# Fitting a helical minibinder to an HPt domain

The surface covered by this binder lay across several helices of the HPt domain-containing protein from *Thiothrix lacustris*, where nonpolar side chains were interspersed with polar and charged ones. Every structure and binding outcome described here came from computational prediction, not from measurement.

Target sequence: MSNKMFAAMGAVAMQIGEKETIELFQFALPIVIERQHALEQHLRAKEWAEFKQFAHKSIGSVRIYGSERLEVLLRQAHDIDNDGVDLLAYQQELSKEFEAVIDGIREWLAAH

Starting binder: SNENLSPEEKKQLIEKAKEEMLQSIKNIKHAIKANPTPKAAIAAAEKLYQEKKNVLEEYLKNAPESLKEKYELLIIAHELLFLSLIRPVKQQ

Folding the sequences together gives this model.
């Protein structure tokens, strides 16, 4: 887990309370997994309008986990259907960063 | 929005929004428990959630830039906590 993700999750706990943050992240974990699968499905099916809309809606909640790279990838969804985009590389990087966030949430919960 | 708020004024604004968000969650919990059917519980909970969501979004809209991230965090937390309460009710 990156120091930035751990610090971001700690900042949530400082703002809303540790107990409330534990409950939030326990609930959020299956949601993050579902969002990854839905985004990857839209990307694989080349459903560009759905992909862009769902990626945009996902940016806010990703910020609470502190993954700068995942946030960048979700913002890049705006241009996903432009010529020259390496879709395979984008999909692999998106999957990698979602998995890093999921692992980060699990590690934070294990430490709290 | 006023970017020159004192540190104490900023703290008071965020603490107020946090307290309102947490009270909304408490009110939603009580509304679910107080209603005898899942349909009535969902309707009451969704109304209470939407009313406070609108208030928090207005706070965000009017917030100085230095506070926008904190308000966004509260709005996201409010939604996720609400969903944690309502999903079990919808699955009955």
């Amino acid at each position: 887990m990156s120091n930035k993700m751990f610090a971001a999750m700690g900042a949530v706990a400082m703002q809303i309370g540790e107990k409330e943050t534990i409950e939030l992240f326990q609930f959020a974990l299956p949601i993050v997994i579902e969002r990854q699968h839905a985004l990857e499905q839209h990307l694989r099916a080349k459903e560009w309008a759905e992909f862009k809309q769902f990626a945009h809606k996902s940016i806010g909640s990703v910020r609470i986990y502190g993954s700068e790279r995942l946030e960048v990838l979700l913002r890049q969804a705006h241009d996903i259907d432009n010529d020259g985009v390496d879709l395979l590389a984008y999909q692999q990087e998106l999957s990698k960063e979602f998995e890093a966030v999921i692992d980060g949430i699990r590690e934070w919960l294990a430490a709290h | 929005s006023n970017e020159n708020l004192s540190p104490e004024e900023k703290k008071q604004l965020i603490e107020k929004a946090k307290e309102e968000m947490l009270q909304s969650i408490k009110n939603i919990k009580h509304a679910i428990k107080a209603n005898p059917t899942p349909k009535a519980a969902i309707a009451a909970a969704e109304k209470l959630y939407q009313e406070k969501k609108n208030v928090l979004e207005e706070y965000l809209k009017n917030a100085p830039e230095s506070l926008k991230e904190k308000y966004e965090l509260l709005i996201i937390a409010h939604e996720l906590l609400f969903l944690s309460l309502i999903r079990p009710v919808k699955q009955q």

The 92-residue minibinder began without a reliably predicted position on the target. Each variant introduced swaps into the parent sequence, meaning the best binder so far, and was compared with it.

## 1. p.Ile14Tyr and p.Lys70Arg

With p.Ile14Tyr in helix 1 and p.Lys70Arg in helix 3, the binder was predicted to bind about as well as before. Tyr14 hydrogen-bonded to target Gln15, which Arg70 only grazed. These contacts brought no evident advantage, and neither swap was kept.

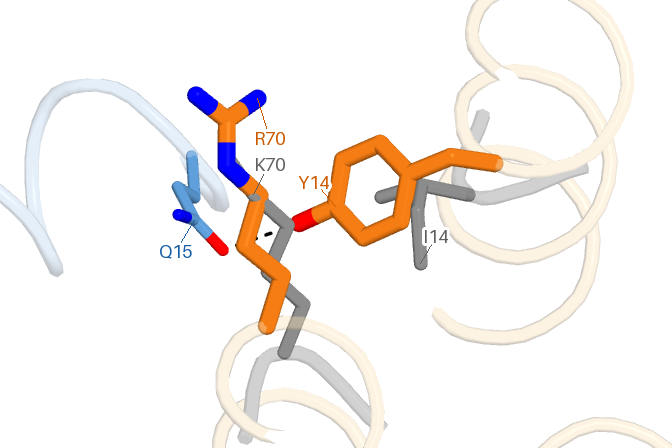
The swaps p.Ile14Tyr and p.Lys70Arg near target Gln15, with old side chains gray, new ones orange and target residues blue. Throughout, dashed lines are the polar contacts of just the one model drawn; a bond that most other predictions lack is treated as absent in the text.

## 2. p.Ala77Trp and p.Ser84Leu

The helix 3 swaps p.Ala77Trp and p.Ser84Leu gave a variant predicted to bind worse, and were dropped. Both added nonpolar bulk, which helps only where there is room for it. Crowding was possible, but no dependable pose existed to show it.

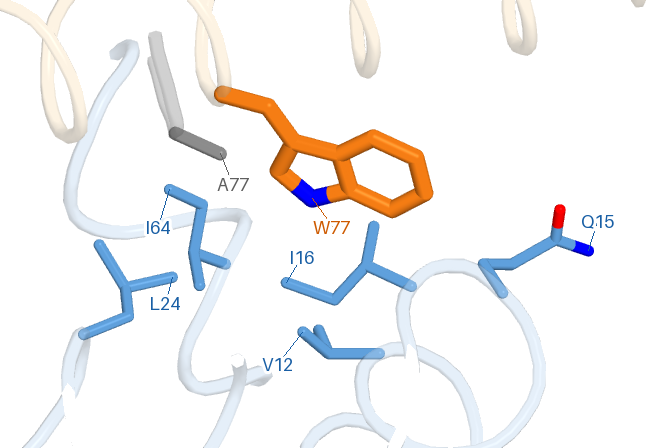
The p.Ala77Trp site with target Val12, Gln15, Ile16, Leu24 and Ile64.

## 3. p.Ile14Pro and p.Leu83Ala

Pairing p.Ile14Pro in helix 1 with p.Leu83Ala in helix 3 left predicted binding essentially unchanged. Pro14 made no consistent contact with the target, and the small Ala83 just brushed target Ile31. Neither offered much interface, and the parent sequence stood.

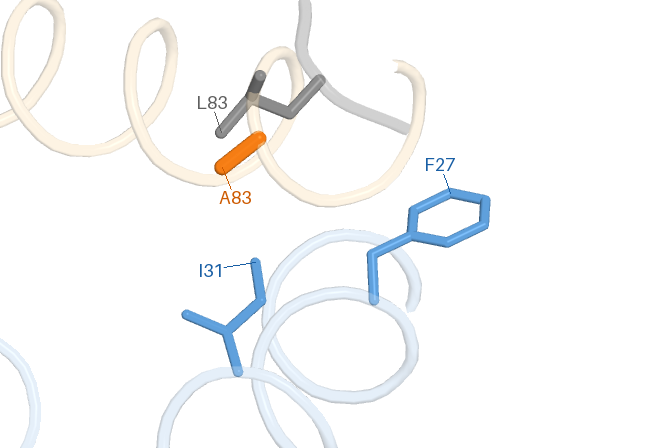
The p.Leu83Ala swap beside target Phe27 and Ile31.

## 4. p.Leu80Glu and p.Ser84Gln

A variant carrying p.Leu80Glu and p.Ser84Gln, both in helix 3, was predicted to bind worse and was set aside. Its placement remained uncertain. Glutamate is costlier to bury than leucine, a plausible explanation that no contacts could confirm.

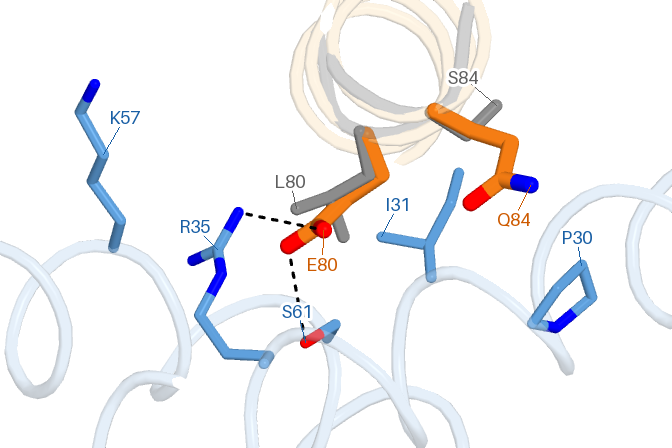
The swaps p.Leu80Glu and p.Ser84Gln with target Pro30, Ile31, Arg35, Lys57 and Ser61, the old binder overlaid on the new pose.

## 5. p.Glu72Tyr and p.Leu74Glu

After p.Glu72Tyr and p.Leu74Glu, the binder was predicted to bind worse. Helix 3 had lost a negative charge at one site and gained one in place of a nonpolar side chain at another. With no trustworthy pose, the cause stayed unresolved, and both swaps were discarded.

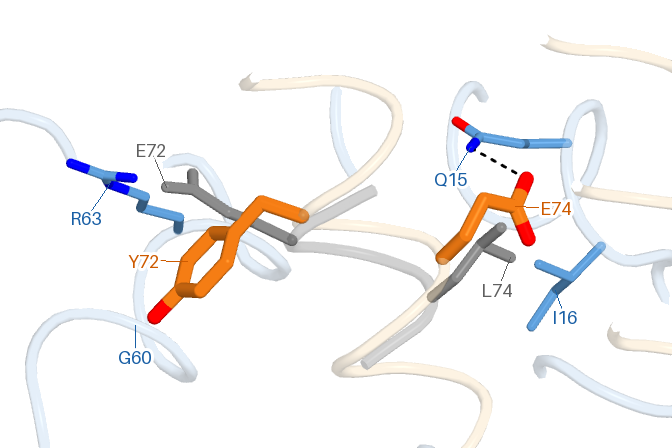
The swaps p.Glu72Tyr and p.Leu74Glu with target Gln15, Ile16, Gly60 and Arg63.

## 6. p.Lys18Tyr and p.Arg87Gln

Combining p.Lys18Tyr in helix 1 with p.Arg87Gln in helix 3 worsened predicted binding, so the parent sequence was retained. Removing two positive charges may have reduced attraction to acidic target residues, although this variant could not be placed reliably either.

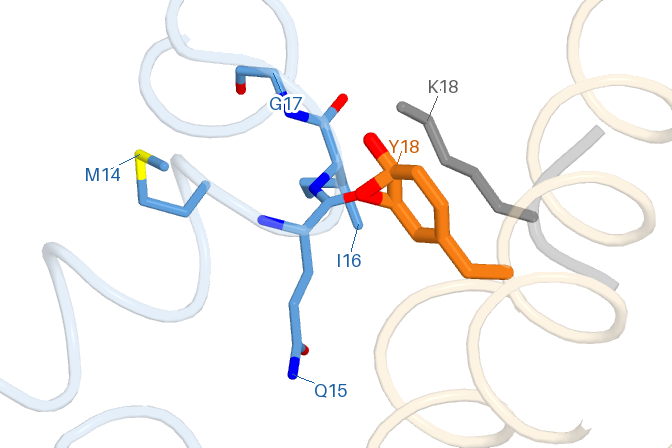
The p.Lys18Tyr site with target Met14, Gln15, Ile16 and Gly17.

## 7. p.Ile14Asn and p.Lys18Glu

The helix 1 swaps p.Ile14Asn and p.Lys18Glu made little difference to predicted binding. Asn14 lightly touched target Gln15, and Glu18 rested against it. As in variant 1, contacts with this glutamine did not seem to be enough, and the swaps were not adopted.

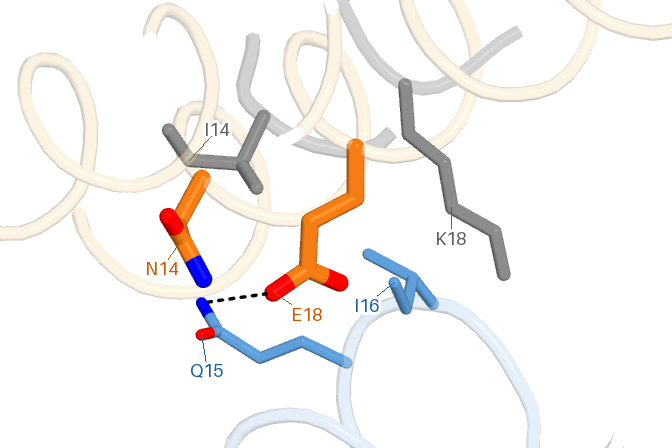
The swaps p.Ile14Asn and p.Lys18Glu near target Gln15 and Ile16.

## 8. p.Glu72Gln and p.Leu80His

With p.Glu72Gln and p.Leu80His in helix 3, the variant was predicted to bind worse and was dropped. One swap neutralized an acid, and the other replaced leucine with a polar ring. The pose was too uncertain to explain the loss.

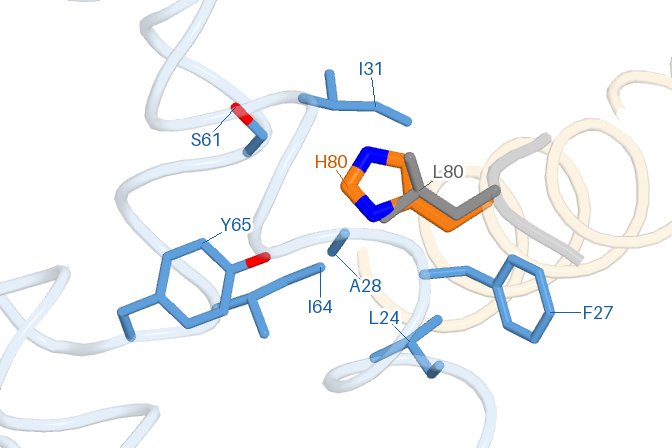
The p.Leu80His site with target residues including Leu24, Phe27, Ser61 and Ile64.

## 9. p.Leu80Met and p.Leu81Gln

The adjacent helix 3 swaps p.Leu80Met and p.Leu81Gln weakened predicted binding and were not kept. Methionine preserved nonpolar character but added flexibility, whereas glutamine introduced a polar amide. Either could have mattered, and no settled pose distinguished them.

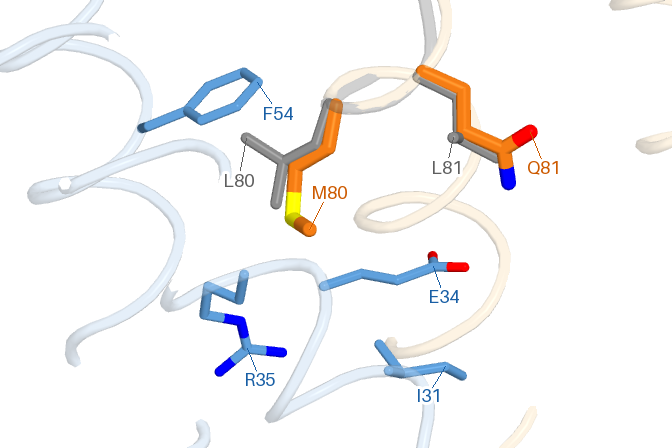
The swaps p.Leu80Met and p.Leu81Gln with target Ile31, Glu34, Arg35 and Phe54, the old binder superimposed on the new pose.

## 10. p.Leu80Ala and p.Ser84Gln

When helix 3 carried p.Leu80Ala and p.Ser84Gln, the binder was predicted to bind worse, and the parent sequence stayed. No clear pose emerged. Alanine offered less packing surface than leucine, but Gln84, shared with variant 4, could equally have been responsible.

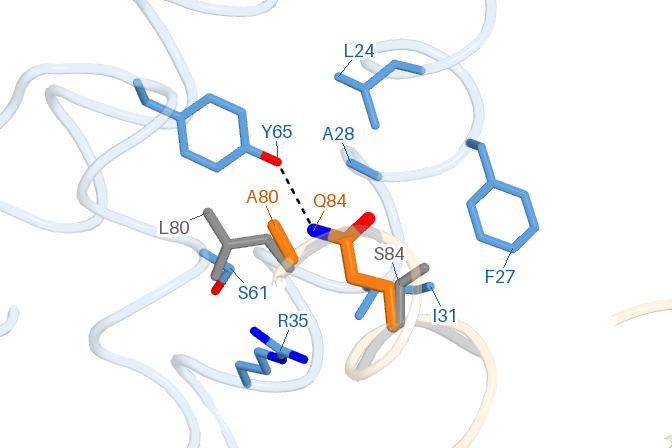
The swaps p.Leu80Ala and p.Ser84Gln with target residues including Leu24, Phe27 and Ile31, the old binder aligned to the new pose.

## 11. p.Leu80Ala and p.Leu83Gln

The variant with p.Leu80Ala and p.Leu83Gln was predicted to bind worse and was discarded. It lacked two helix 3 leucines and had no reliable placement. Every replacement of binder Leu80 had now accompanied a loss, suggesting that leucine's size and shape suited the site, although it was never changed alone.

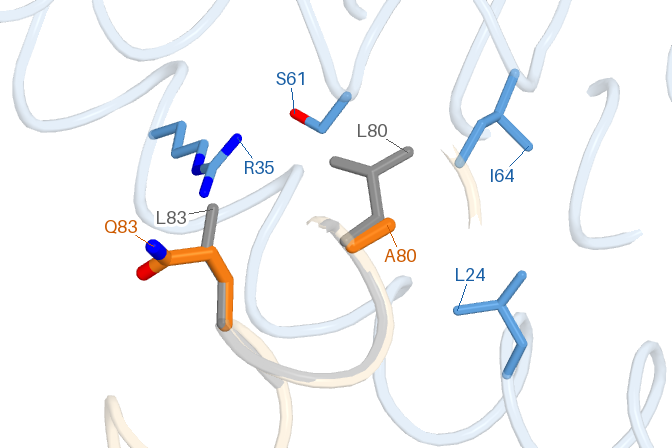
The swaps p.Leu80Ala and p.Leu83Gln with target Leu24, Arg35, Ser61 and Ile64, the old binder overlaid on the new pose.

## 12. p.Glu69Asp and p.Leu81Phe

With p.Glu69Asp and p.Leu81Phe in helix 3, the binder was predicted to bind far better. Unlike its parent, it took up a defined position, with Phe81 lying against target Glu23 and Leu24. An aromatic ring offers a broad face to both a leucine and the carbon stem of a glutamate.

Asp69 made no lasting target contact, so Phe81 seemed the likelier contributor, though the swaps were not tested separately. Both entered the parent sequence.

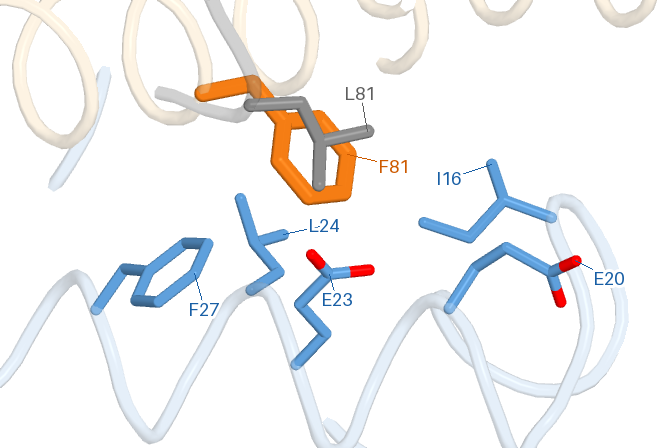
The p.Leu81Phe site with target Ile16, Glu20, Glu23, Leu24 and Phe27.

## 13. p.Lys52Met and p.Leu73Ile

Adding p.Lys52Met in helix 2 and p.Leu73Ile in helix 3 gave a variant predicted to bind worse than the new parent sequence. Binder position 52 had no persistent target contact before or after, and Ile73 met target Val12 and Gln15 as leucine had.

The losses lay elsewhere: binder Lys29 gave up its salt bridge to target Glu23, and binder Arg87 no longer leaned on target Glu34. The swaps may have shifted how the helices sat, and neither was kept.

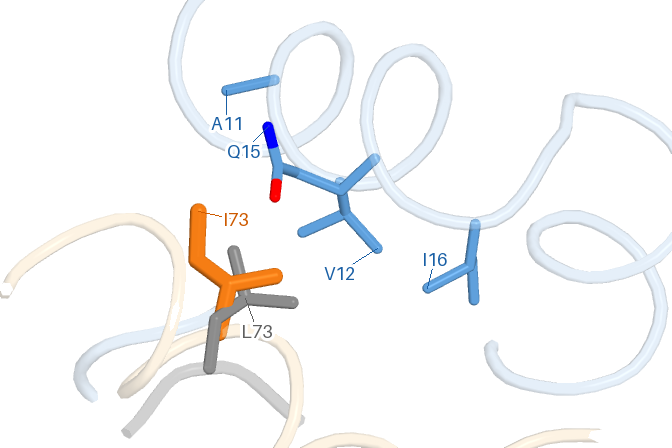
The p.Leu73Ile site with target Ala11, Val12, Gln15 and Ile16.

## 14. p.Glu72Asp and p.Leu73Ile

The helix 3 pair p.Glu72Asp and p.Leu73Ile left predicted binding about level. Asp72 formed a salt bridge with target Arg63, where the longer glutamate had found no regular partner, and Ile73 stayed against target Val12 and Gln15. The bridge may have been worth little, or the β-branched isoleucine, less suited to helices, may have offset it. The parent sequence was unchanged.

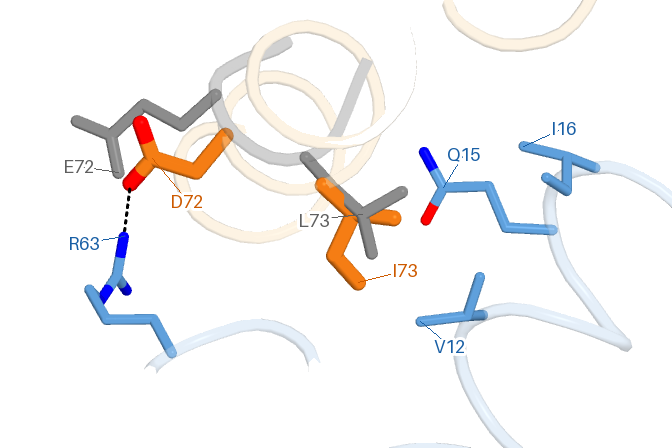
The swaps p.Glu72Asp and p.Leu73Ile with target Val12, Gln15, Ile16 and Arg63.

## 15. p.Glu72Asp and p.Ser84Gly

A variant combining p.Glu72Asp and p.Ser84Gly in helix 3 was predicted to bind far better. Asp72 again paired with target Arg63. Ser84 had pressed against target Phe27, whereas Gly84 only skimmed that residue and target Ile31. Meanwhile, binder Ala77 gained packing against target Leu24, and binder Leu85 against target Phe27.

Glycine usually destabilizes a helix, but here removing a side chain may have let its neighbors settle closer. Variant 14 pointed toward a role for Gly84 without isolating it, since it also differed at binder position 73. Both swaps joined the parent sequence.

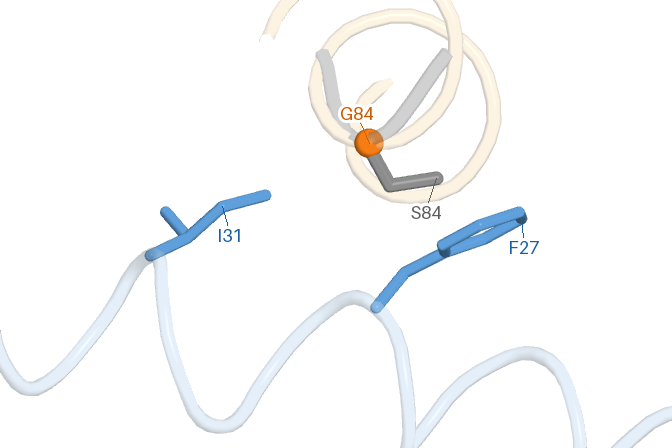
The p.Ser84Gly site beside target Phe27 and Ile31.

## 16. p.Phe81Tyr and p.Gly84Pro

With p.Phe81Tyr and p.Gly84Pro in helix 3, the binder was predicted to bind far worse. In the parent sequence, Phe81 had nestled among target Ile16, Glu20, Glu23, Leu24 and Phe27, with Gly84 just reaching target Phe27 and Ile31. Now no reliable pose remained. Tyrosine's hydroxyl may have been hard to bury, and proline, lacking a backbone hydrogen-bond donor, may have distorted the helix. Neither swap was retained.

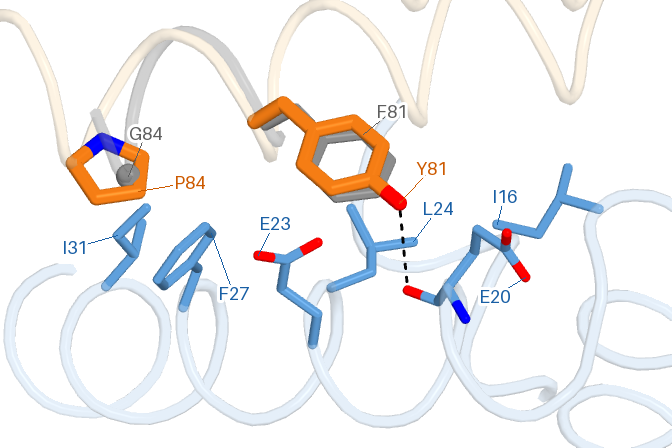
The swaps p.Phe81Tyr and p.Gly84Pro with target Ile16, Glu20, Glu23, Leu24, Phe27 and Ile31.

## The design and the target's preferences

Variant 15 was the best overall, predicted to bind far better than the start and with a confidently modelled interface. It carried p.Glu69Asp, p.Glu72Asp, p.Leu81Phe and p.Ser84Gly.

Final binder: SNENLSPEEKKQLIEKAKEEMLQSIKNIKHAIKANPTPKAAIAAAEKLYQEKKNVLEEYLKNAPESLKDKYDLLIIAHELFFLGLIRPVKQQ

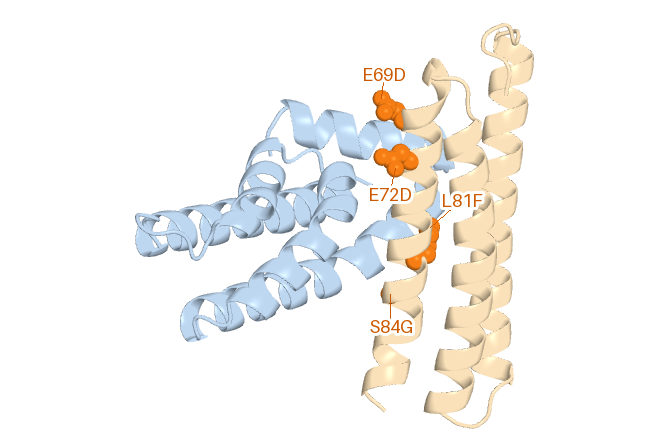
The final complex, with the target pale blue, the binder pale orange and side chains that differ from the start as orange spheres.

The predictions favored a nonpolar face on binder helix 3, with phenylalanine at 81 and leucine at 80, the latter against target Leu24, Ser61 and Ile64. Binder Leu73, Ile76, Ala77 and Leu85 extended this face, and glycine at 84 appeared to leave room near target Phe27.

Around this core, the favored design matched charges: binder Lys29 with target Glu23, binder Asp72 with target Arg63, and binder Arg87 with target Glu34. Although the swaps always came in pairs, the predictions argued against replacing binder Leu80, adding polar groups at 81, or placing bulky residues at 77 and larger residues or proline at 84.